# Nanobody variants against Yarrowia YALI0F21373p

The binder, a 120-residue nanobody, covered a mostly helical surface of the Yarrowia protein YALI0F21373p, where hydrophobic side chains lay among polar and charged ones.

Target sequence: MPGKYTLDVEIPFPNDRQAQIVCTTISQDKPLKADELSHELTTKGSSLLIHFAAASNRSLRVGVNNMMDNIGTAIECLDELDLDKFGP

Starting binder: EVQLVESGGGLVKPGGSLRLSCAASGFISSILTMAWFRQAPGKEREFVSAITLGRVIKYADSVKGRFTISRDNAKNSLYLQMNSLRAEDTAVYYCAARVLRLSGGSDSYWGQGTLVTVSS

The predicted pose of the binder on its target:
Amino acid sequence: MPGKYTLDVEIPFPNDRQAQIVCTTISQDKPLKADELSHELTTKGSSLLIHFAAASNRSLRVGVNNMMDNIGTAIECLDELDLDKFGP
Amino acid sequence: EVQLVESGGGLVKPGGSLRLSCAASGFISSILTMAWFRQAPGKEREFVSAITLGRVIKYADSVKGRFTISRDNAKNSLYLQMNSLRAEDTAVYYCAARVLRLSGGSDSYWGQGTLVTVSS
């Protein structure tokens, strides 16, 4: 159970709907290394709240970076339709 | 590995209706944008409709007003309600999805297709 190193992140969105969509979308992902990093995603109004807990500073940094990349990808897909990304 | 399976294709007379379904399974990461494409015999695959994660919807001009896309995030399913079908809608219809990659970014996945034939 990870827990010694923690970080809380709040990400504001333009409205409640977008925050909830991203929260639900990212919460569907299964943790890759649950014994080294855990996260909990919730919403508060139009904000996405993320609680990270990790067994080490390195695991926290790697996990936070990966989560931010994943959230960024989800944000791009909220309103953007780019048919070329469906590939061959 | 994500698998997309289409169903609901068949033979229908002009003016008729069909409802296509696409079920996604085998994913360990989130499904983002979902779309329908089609390929008529002897032609290039073409865009039909897409629905983004934020529920923004686009239709090809040739199907606007006749086709309705929807998705059910709880079932990870995509649907296409096709009304007022015409012979020109005859094609193999493909479900496609953009899926979040666990290592970052996203990948696209395609189903094997379901045949829709509109004929007298």

All structures and binding outcomes here were predicted by computation, and none was measured. Numbering runs sequentially along each chain, without an antibody scheme. Each variant was built on and compared with the reference, the best design so far, and its mutations were kept only if it became the new reference.

## 1. S29R, S106F

Against the reference, S29R with S106F was predicted to bind worse. Ser29 in CDR1 and Ser106 in CDR3 had only grazed target Asp29 and Thr73, respectively. The variant had no reliable pose, so contacts could not explain the loss.

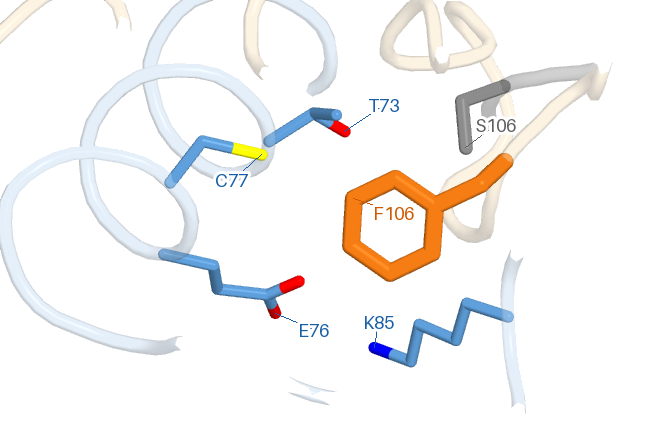
S106F overlaid on the reference pose, with the old side chain gray, the new one orange, and target Thr73, Glu76, Cys77 and Lys85 blue. Only one of the repeated predictions is pictured each time, with dashes for its possible hydrogen bonds; the text follows the consensus of the predictions, so the two can differ.

## 2. I28L, R98Q, L102G

In the model, I28L, R98Q and L102G made the binder far stickier, and this variant became the reference. In CDR3, Gln98 kept arginine's packing on target Lys85 and Phe86 without placing a positive charge beside that lysine. Gly102 gave up packing on target Leu32, while the backbones of binder Gly102, Gly104 and Gly105 gained hydrogen bonds to target Asn70 or Thr73. CDR1 position 28 stayed peripheral. Charge relief and a closer-fitting loop may both have helped.

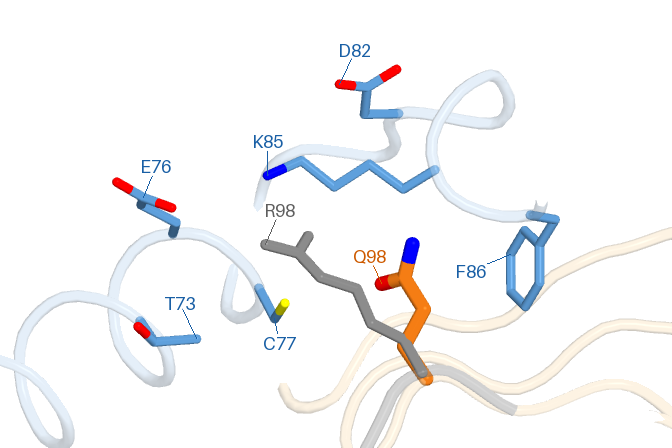
R98Q near target Asp82, Lys85 and Phe86.

## 3. S106T, S108T

For S106T with S108T, the computed verdict was worse binding. In CDR3, Thr106 stayed marginal, while Thr108 kept its contact with target Phe86 and hydrogen-bonded to the Lys85 backbone. However, binder Ala50 and Lys58 left target Leu81, and binder Gly102 lost its bond to target Asn70, perhaps outweighing the gain.

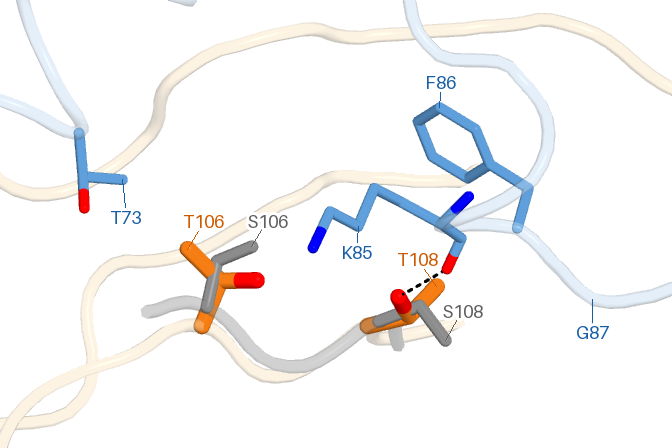
S108T and S106T near target Thr73, Lys85 and Phe86.

## 4. L32V, G54L

Judged against the reference, L32V with G54L greatly diminished predicted binding, leaving no dependable pose. Leu32 in CDR1 had rested on target Cys77, and Gly54 in CDR2 had shared a backbone hydrogen bond with target Leu78. That bond may require a loop shape that glycine adopts most easily.

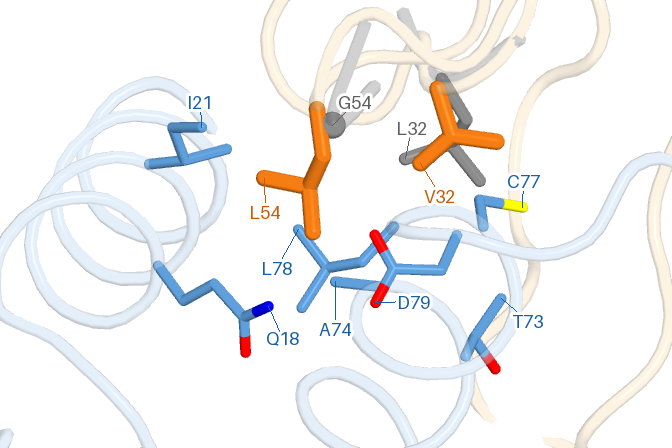
G54L and L32V overlaid on the reference pose, near target Cys77 and Leu78.

## 5. S29N, G54A, G104L

The S29N, G54A and G104L variant was predicted to engage the target far less strongly than the reference did, and could not be placed reliably. Binder Ser29 had been peripheral, but Gly54 and Gly104 had bonded through their backbones to target Leu78 and Asn70. Added side chains may have obstructed these close approaches.

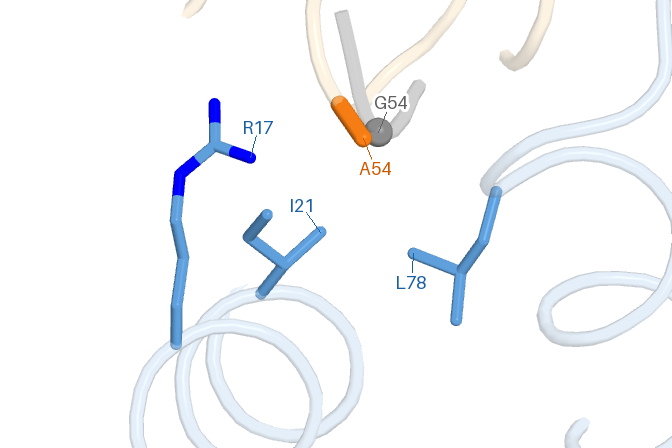
G54A near target Arg17, Ile21 and Leu78.

## 6. L32F, L53V, A96L

Relative to the reference, L32F, L53V and A96L were predicted to bind far worse, with no trustworthy pose. Leu53 in CDR2 had spanned target Ile21, Thr25, Cys77 and Leu78, a patch valine may be too short to cover. Enlarging binder Leu32 and Ala96 could also have crowded target Cys77 and Phe86.

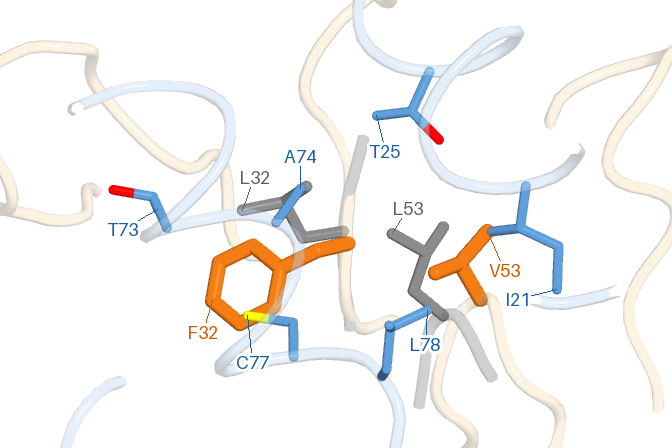
L53V and L32F overlaid on the reference pose, near target Ile21, Thr25, Cys77 and Leu78.

## 7. S30E, T33E, S103A

As modeled, S30E, T33E and S103A left the binder less sticky. In CDR1, Glu30 lost serine's hydrogen bond to the target Thr25 backbone and put negative charge beside target Asp29. Glu33 traded target Phe86 for Cys77 and Leu81, nonpolar surroundings for a carboxylate. New backbone bonds from CDR3 Ala103 to target Asn66 and Asn70 apparently did not compensate.

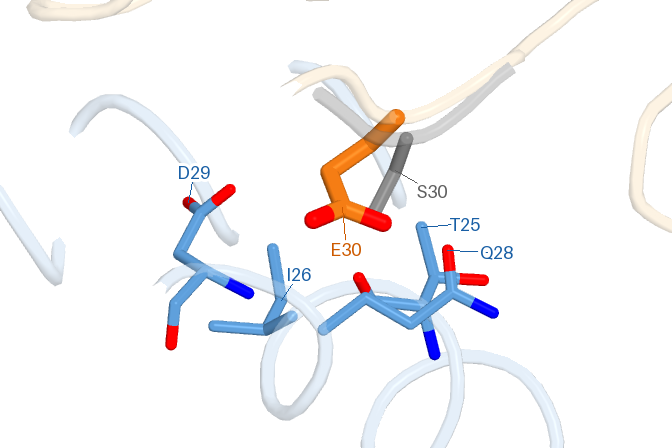
S30E near target Thr25 and Asp29.

## 8. A35P, K58V, S108F

For A35P, K58V and S108F, the prediction was far worse binding, without a credible pose. Binder Ala35 and Ser108 had both contacted target Phe86, and binder Lys58 had lain against target Leu81. Proline may have distorted the strand, phenylalanine may have crowded the site, or valine may have lacked reach.

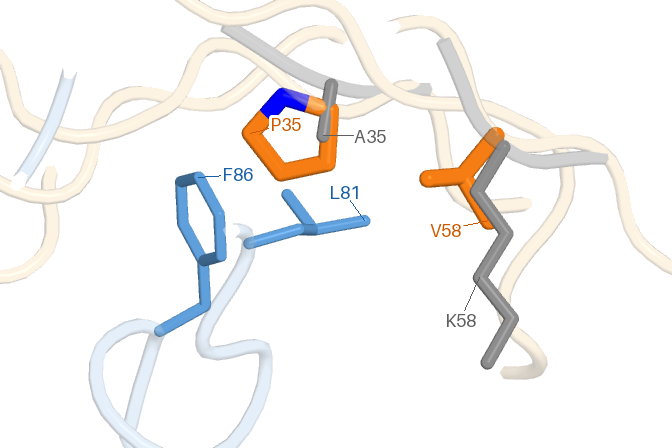
K58V and A35P overlaid on the reference pose, near target Leu81 and Phe86.

## 9. R55D, V56Y

Compared with the reference, R55D with V56Y improved predicted binding, and both CDR2 mutations were carried forward. Arg55 had brushed target Arg17, a like charge, whereas Asp55 formed a salt bridge with it. Tyr56 lay against target Asp79, as valine had. The charge reversal is the more evident explanation, though it was not tested alone.

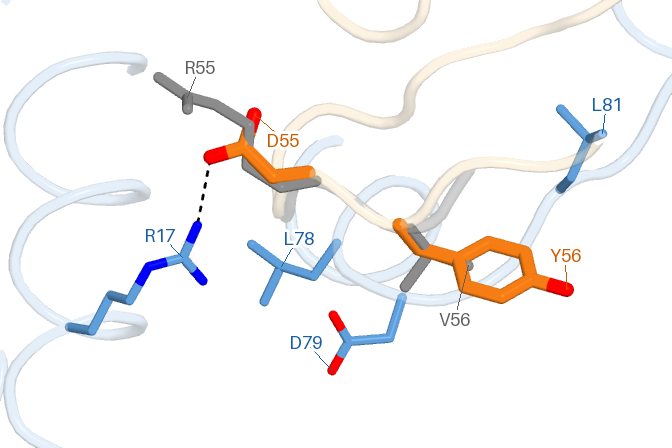
V56Y and R55D near target Arg17 and Asp79.

## 10. T52S, G102F

The T52S and G102F variant was expected to hold the target far less strongly than the new reference. Ser52 in CDR2 retained threonine's contacts, but binder Phe47 and Lys58 came off target Leu81. Phe102 reached target Leu32, while it and binder Gly104 lost their bonds to target Asn70. Bulk at 102 may keep CDR3 from settling, as leucine seemed to.

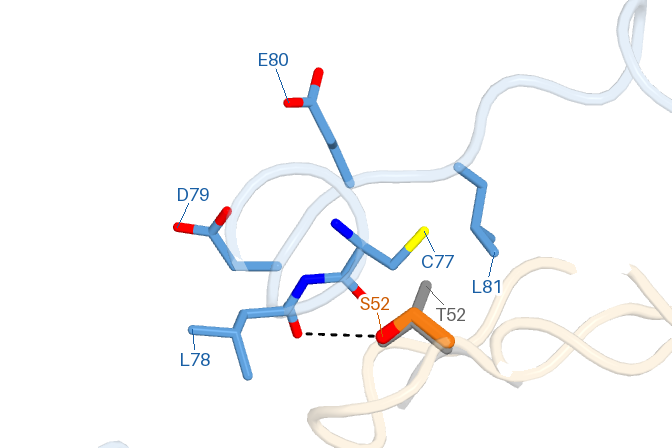
T52S near target Cys77, Leu78 and Leu81.

## 11. T33Y, A35K

Against the reference, T33Y with A35K was computed to bind far worse. Both CDR1 positions had packed against target Phe86. Tyr33 instead met target Cys77 and Leu81, and Lys35 hardly reached the ring. The pose shifted, separating framework Phe37 and Phe47 from target Phe86 and Leu83, which suggested too little room for large residues.

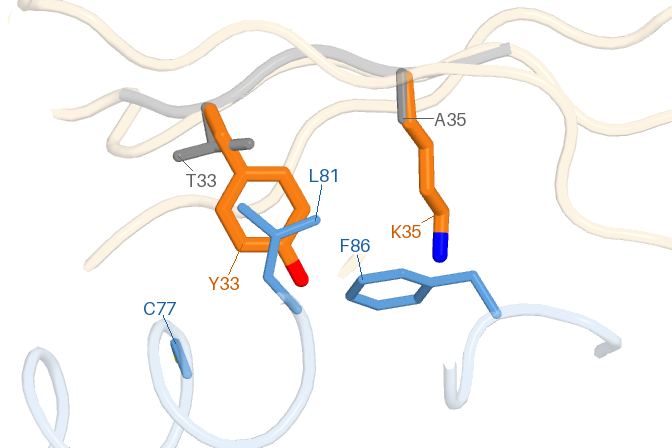
T33Y and A35K near target Cys77, Leu81 and Phe86, with the old binder overlaid on the new pose.

## 12. L32M, G104Q, G105Q

L32M, G104Q and G105Q rendered the modeled binder far less sticky, and no convincing pose emerged. The two CDR3 glycines had bonded through their backbones to target Asn70 and Thr73, an approach glutamines might block. Replacing binder Leu32 against target Cys77 could also have contributed.

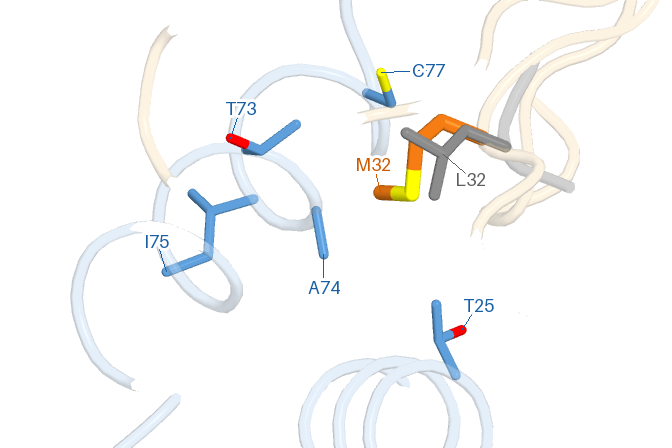
L32M overlaid on the reference pose, near target Thr25, Ala74 and Cys77.

## 13. T52I, Q98R

The computed call on T52I with Q98R was far worse binding. Lacking a hydroxyl, binder Ile52 lost the hydrogen bond to the target Leu78 backbone, and neighboring Leu53 lost its bond to target Cys77. Packing around target Leu81 also thinned. Binder Arg98 formed a salt bridge with target Asp82, which did not rescue the variant.

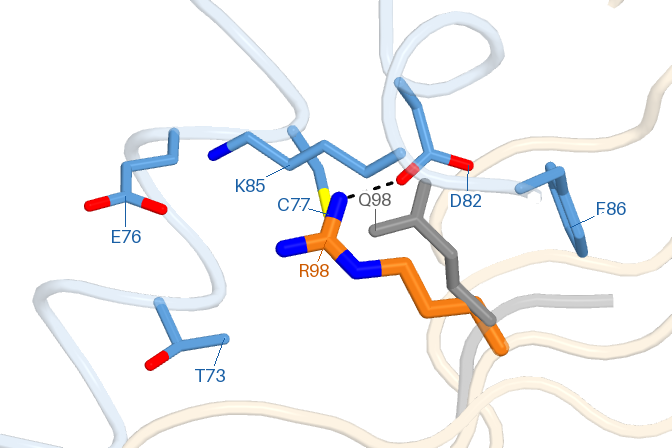
Q98R near target Asp82, Lys85 and Phe86.

## 14. T52N, Q98E

Judged against the reference, T52N with Q98E reduced predicted binding. Binder Glu98 gained a salt bridge to target Lys85. However, Asn52 and Gly54 in CDR2 both switched their hydrogen bonds from target Leu78 to nearby backbone, a rearrangement that may have cost more than the charge pair supplied.

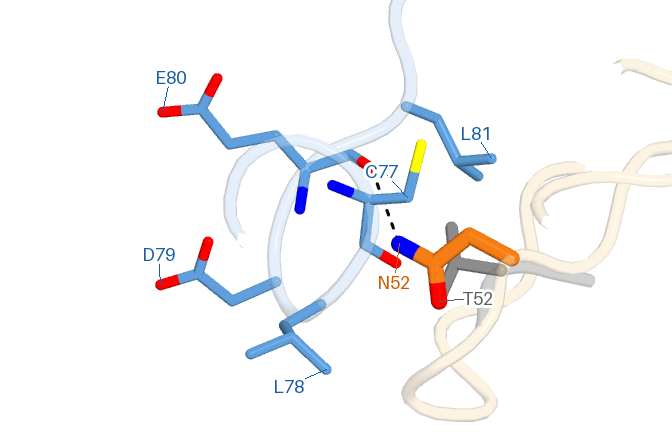
T52N near target Cys77, Leu78 and Glu80.

## 15. A97G, L100N

The A97G and L100N variant was predicted to engage far more weakly than the reference, and its placement was uncertain. In CDR3, Ala97 had skimmed target Phe86, while Leu100 had covered target Asn70 and Thr73. Asparagine offers less nonpolar surface, and glycine may have loosened the loop's base.

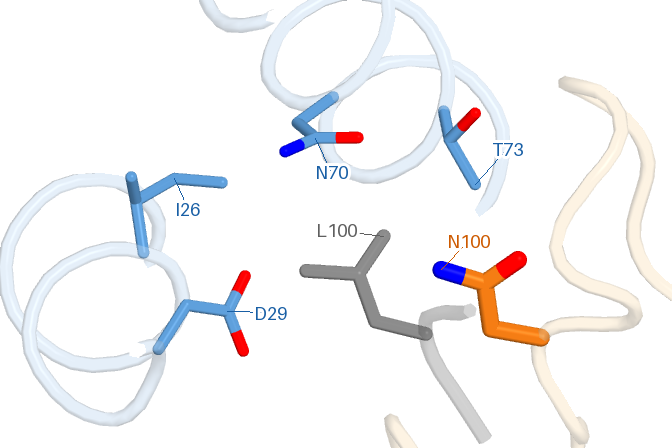
L100N near target Asn70 and Thr73.

## 16. S30P, T52Y, L53T

Relative to the reference, S30P, T52Y and L53T gave far worse predicted binding and no reliable pose. Binder Ser30 and Thr52 had hydrogen-bonded to the target backbone at Thr25 and Leu78, which proline and bulky tyrosine probably could not reproduce. Threonine at 53 also offered less to the hydrophobic patch around target Ile21.

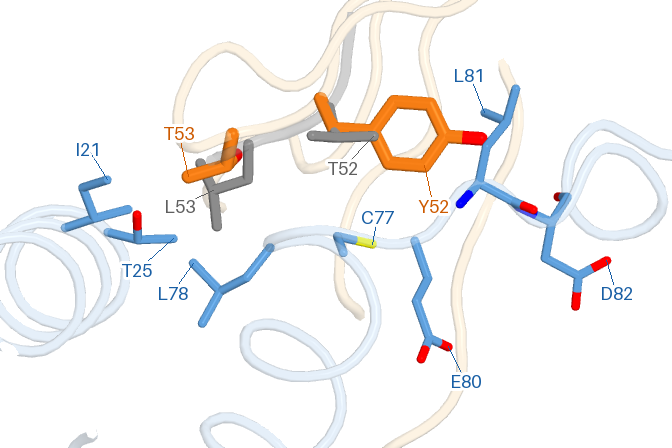
L53T and T52Y overlaid on the reference pose, near target Ile21, Cys77, Leu78 and Leu81.

## 17. L28T, T52I, Q98L

In the model, L28T, T52I and Q98L made the binder less sticky. Binder Thr28 was peripheral, and Leu98 preserved packing on target Lys85 and Phe86. With Ile52, CDR2 again lost hydrogen bonds to target Leu78 and Cys77. The drop was smaller than in variant 13, hinting that position 98 tolerated leucine better than arginine.

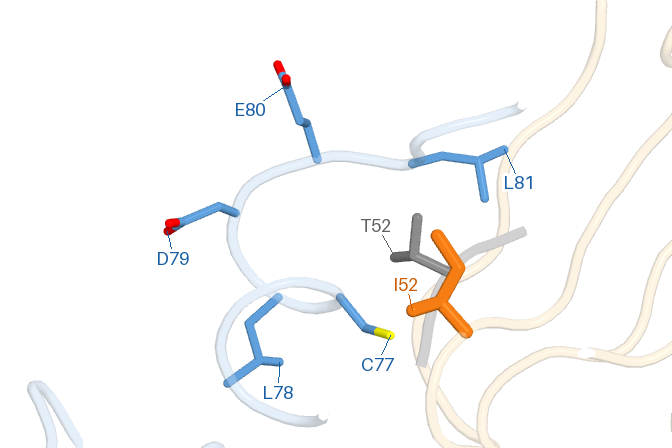
T52I near target Cys77, Leu78 and Leu81.

## 18. L53Y, L100R, S103T

For L53Y, L100R and S103T, the predicted verdict was far worse binding, with the pose unresolved. Tyrosine may have overfilled the hydrophobic site of binder Leu53, and arginine introduced charge where binder Leu100 had covered target Asn70 and Thr73. Ser103 in CDR3 had made only glancing contact.

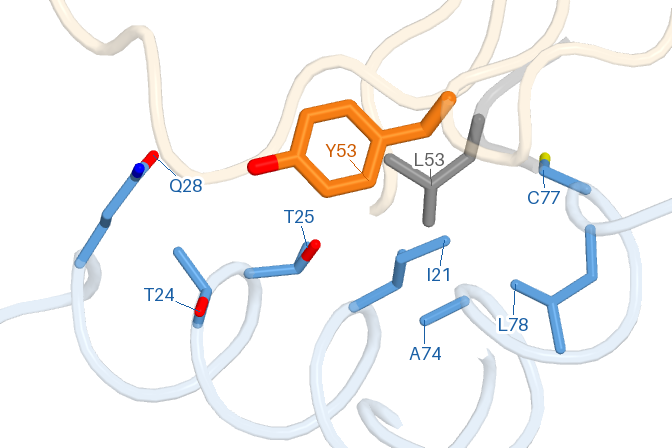
L53Y overlaid on the reference pose, near target Ile21, Thr25, Ala74 and Leu78.

## 19. A50W, Y56V, G104T

Compared with the reference, A50W, Y56V and G104T sharply diminished predicted binding and gave no dependable pose. Binder Val56 had been accommodated against target Asp79 earlier. The likelier causes were therefore tryptophan crowding the contact between binder Ala50 and target Leu81, or threonine disturbing the CDR3 bond to target Asn70.

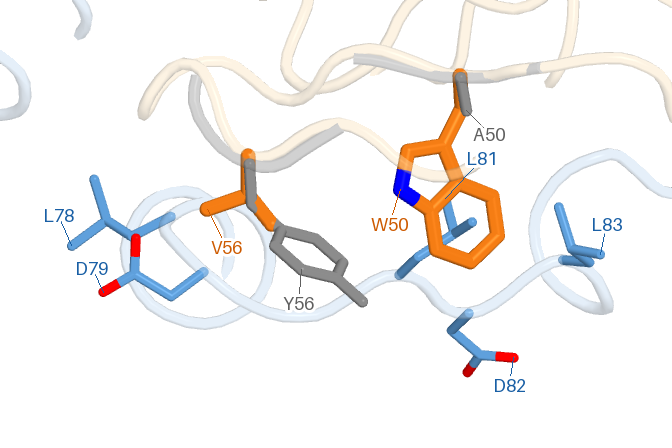
A50W and Y56V overlaid on the reference pose, near target Asp79 and Leu81.

## What the predictions favored

The best design was variant 9, which carried I28L, R55D, V56Y, R98Q and L102G. It was predicted to bind far better than the start, with moderate confidence in its interface.

Final binder: EVQLVESGGGLVKPGGSLRLSCAASGFLSSILTMAWFRQAPGKEREFVSAITLGDYIKYADSVKGRFTISRDNAKNSLYLQMNSLRAEDTAVYYCAAQVLRGSGGSDSYWGQGTLVTVSS

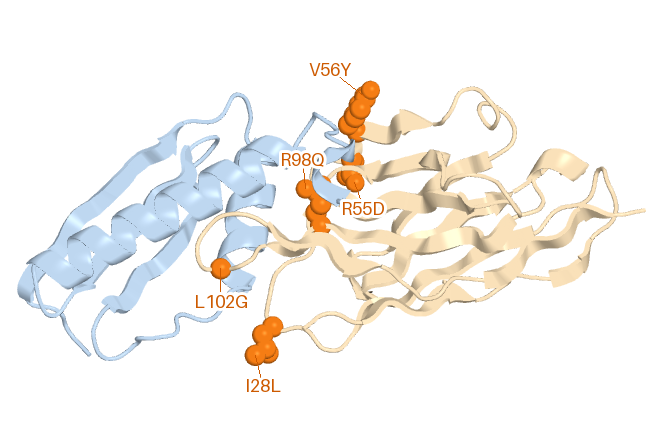
The final complex, with the target pale blue, the binder pale orange and the side chains that differ from the start as orange spheres.

Because mutations always came in groups, preferences at single positions remained inferences. In CDR2, the predictions favored Leu53 on the hydrophobic patch around target Ile21 and Leu78, with Thr52 and Gly54 bonding to the target backbone and an acidic residue at 55 facing target Arg17. Binder Phe47, Ala50 and Lys58 covered target Leu81.

Around target Phe86, they favored small binder residues at 33, 35, 96 and 108, the framework aromatics Phe37 and Trp110, and neutral Gln98. In CDR3, Leu100 and glycines at 102, 104 and 105 suited the target helix bearing Asn66, Asn70 and Thr73. In CDR1, Ser30 bonded to target Thr25 and Leu32 rested on target Cys77.

The predictions argued against enlarging the small residues and glycines, replacing binder Thr52 or Leu53, and placing like charges together. A new salt bridge or hydrogen bond was not enough in variants that also disturbed the CDR2 contacts along target Cys77 to Leu81.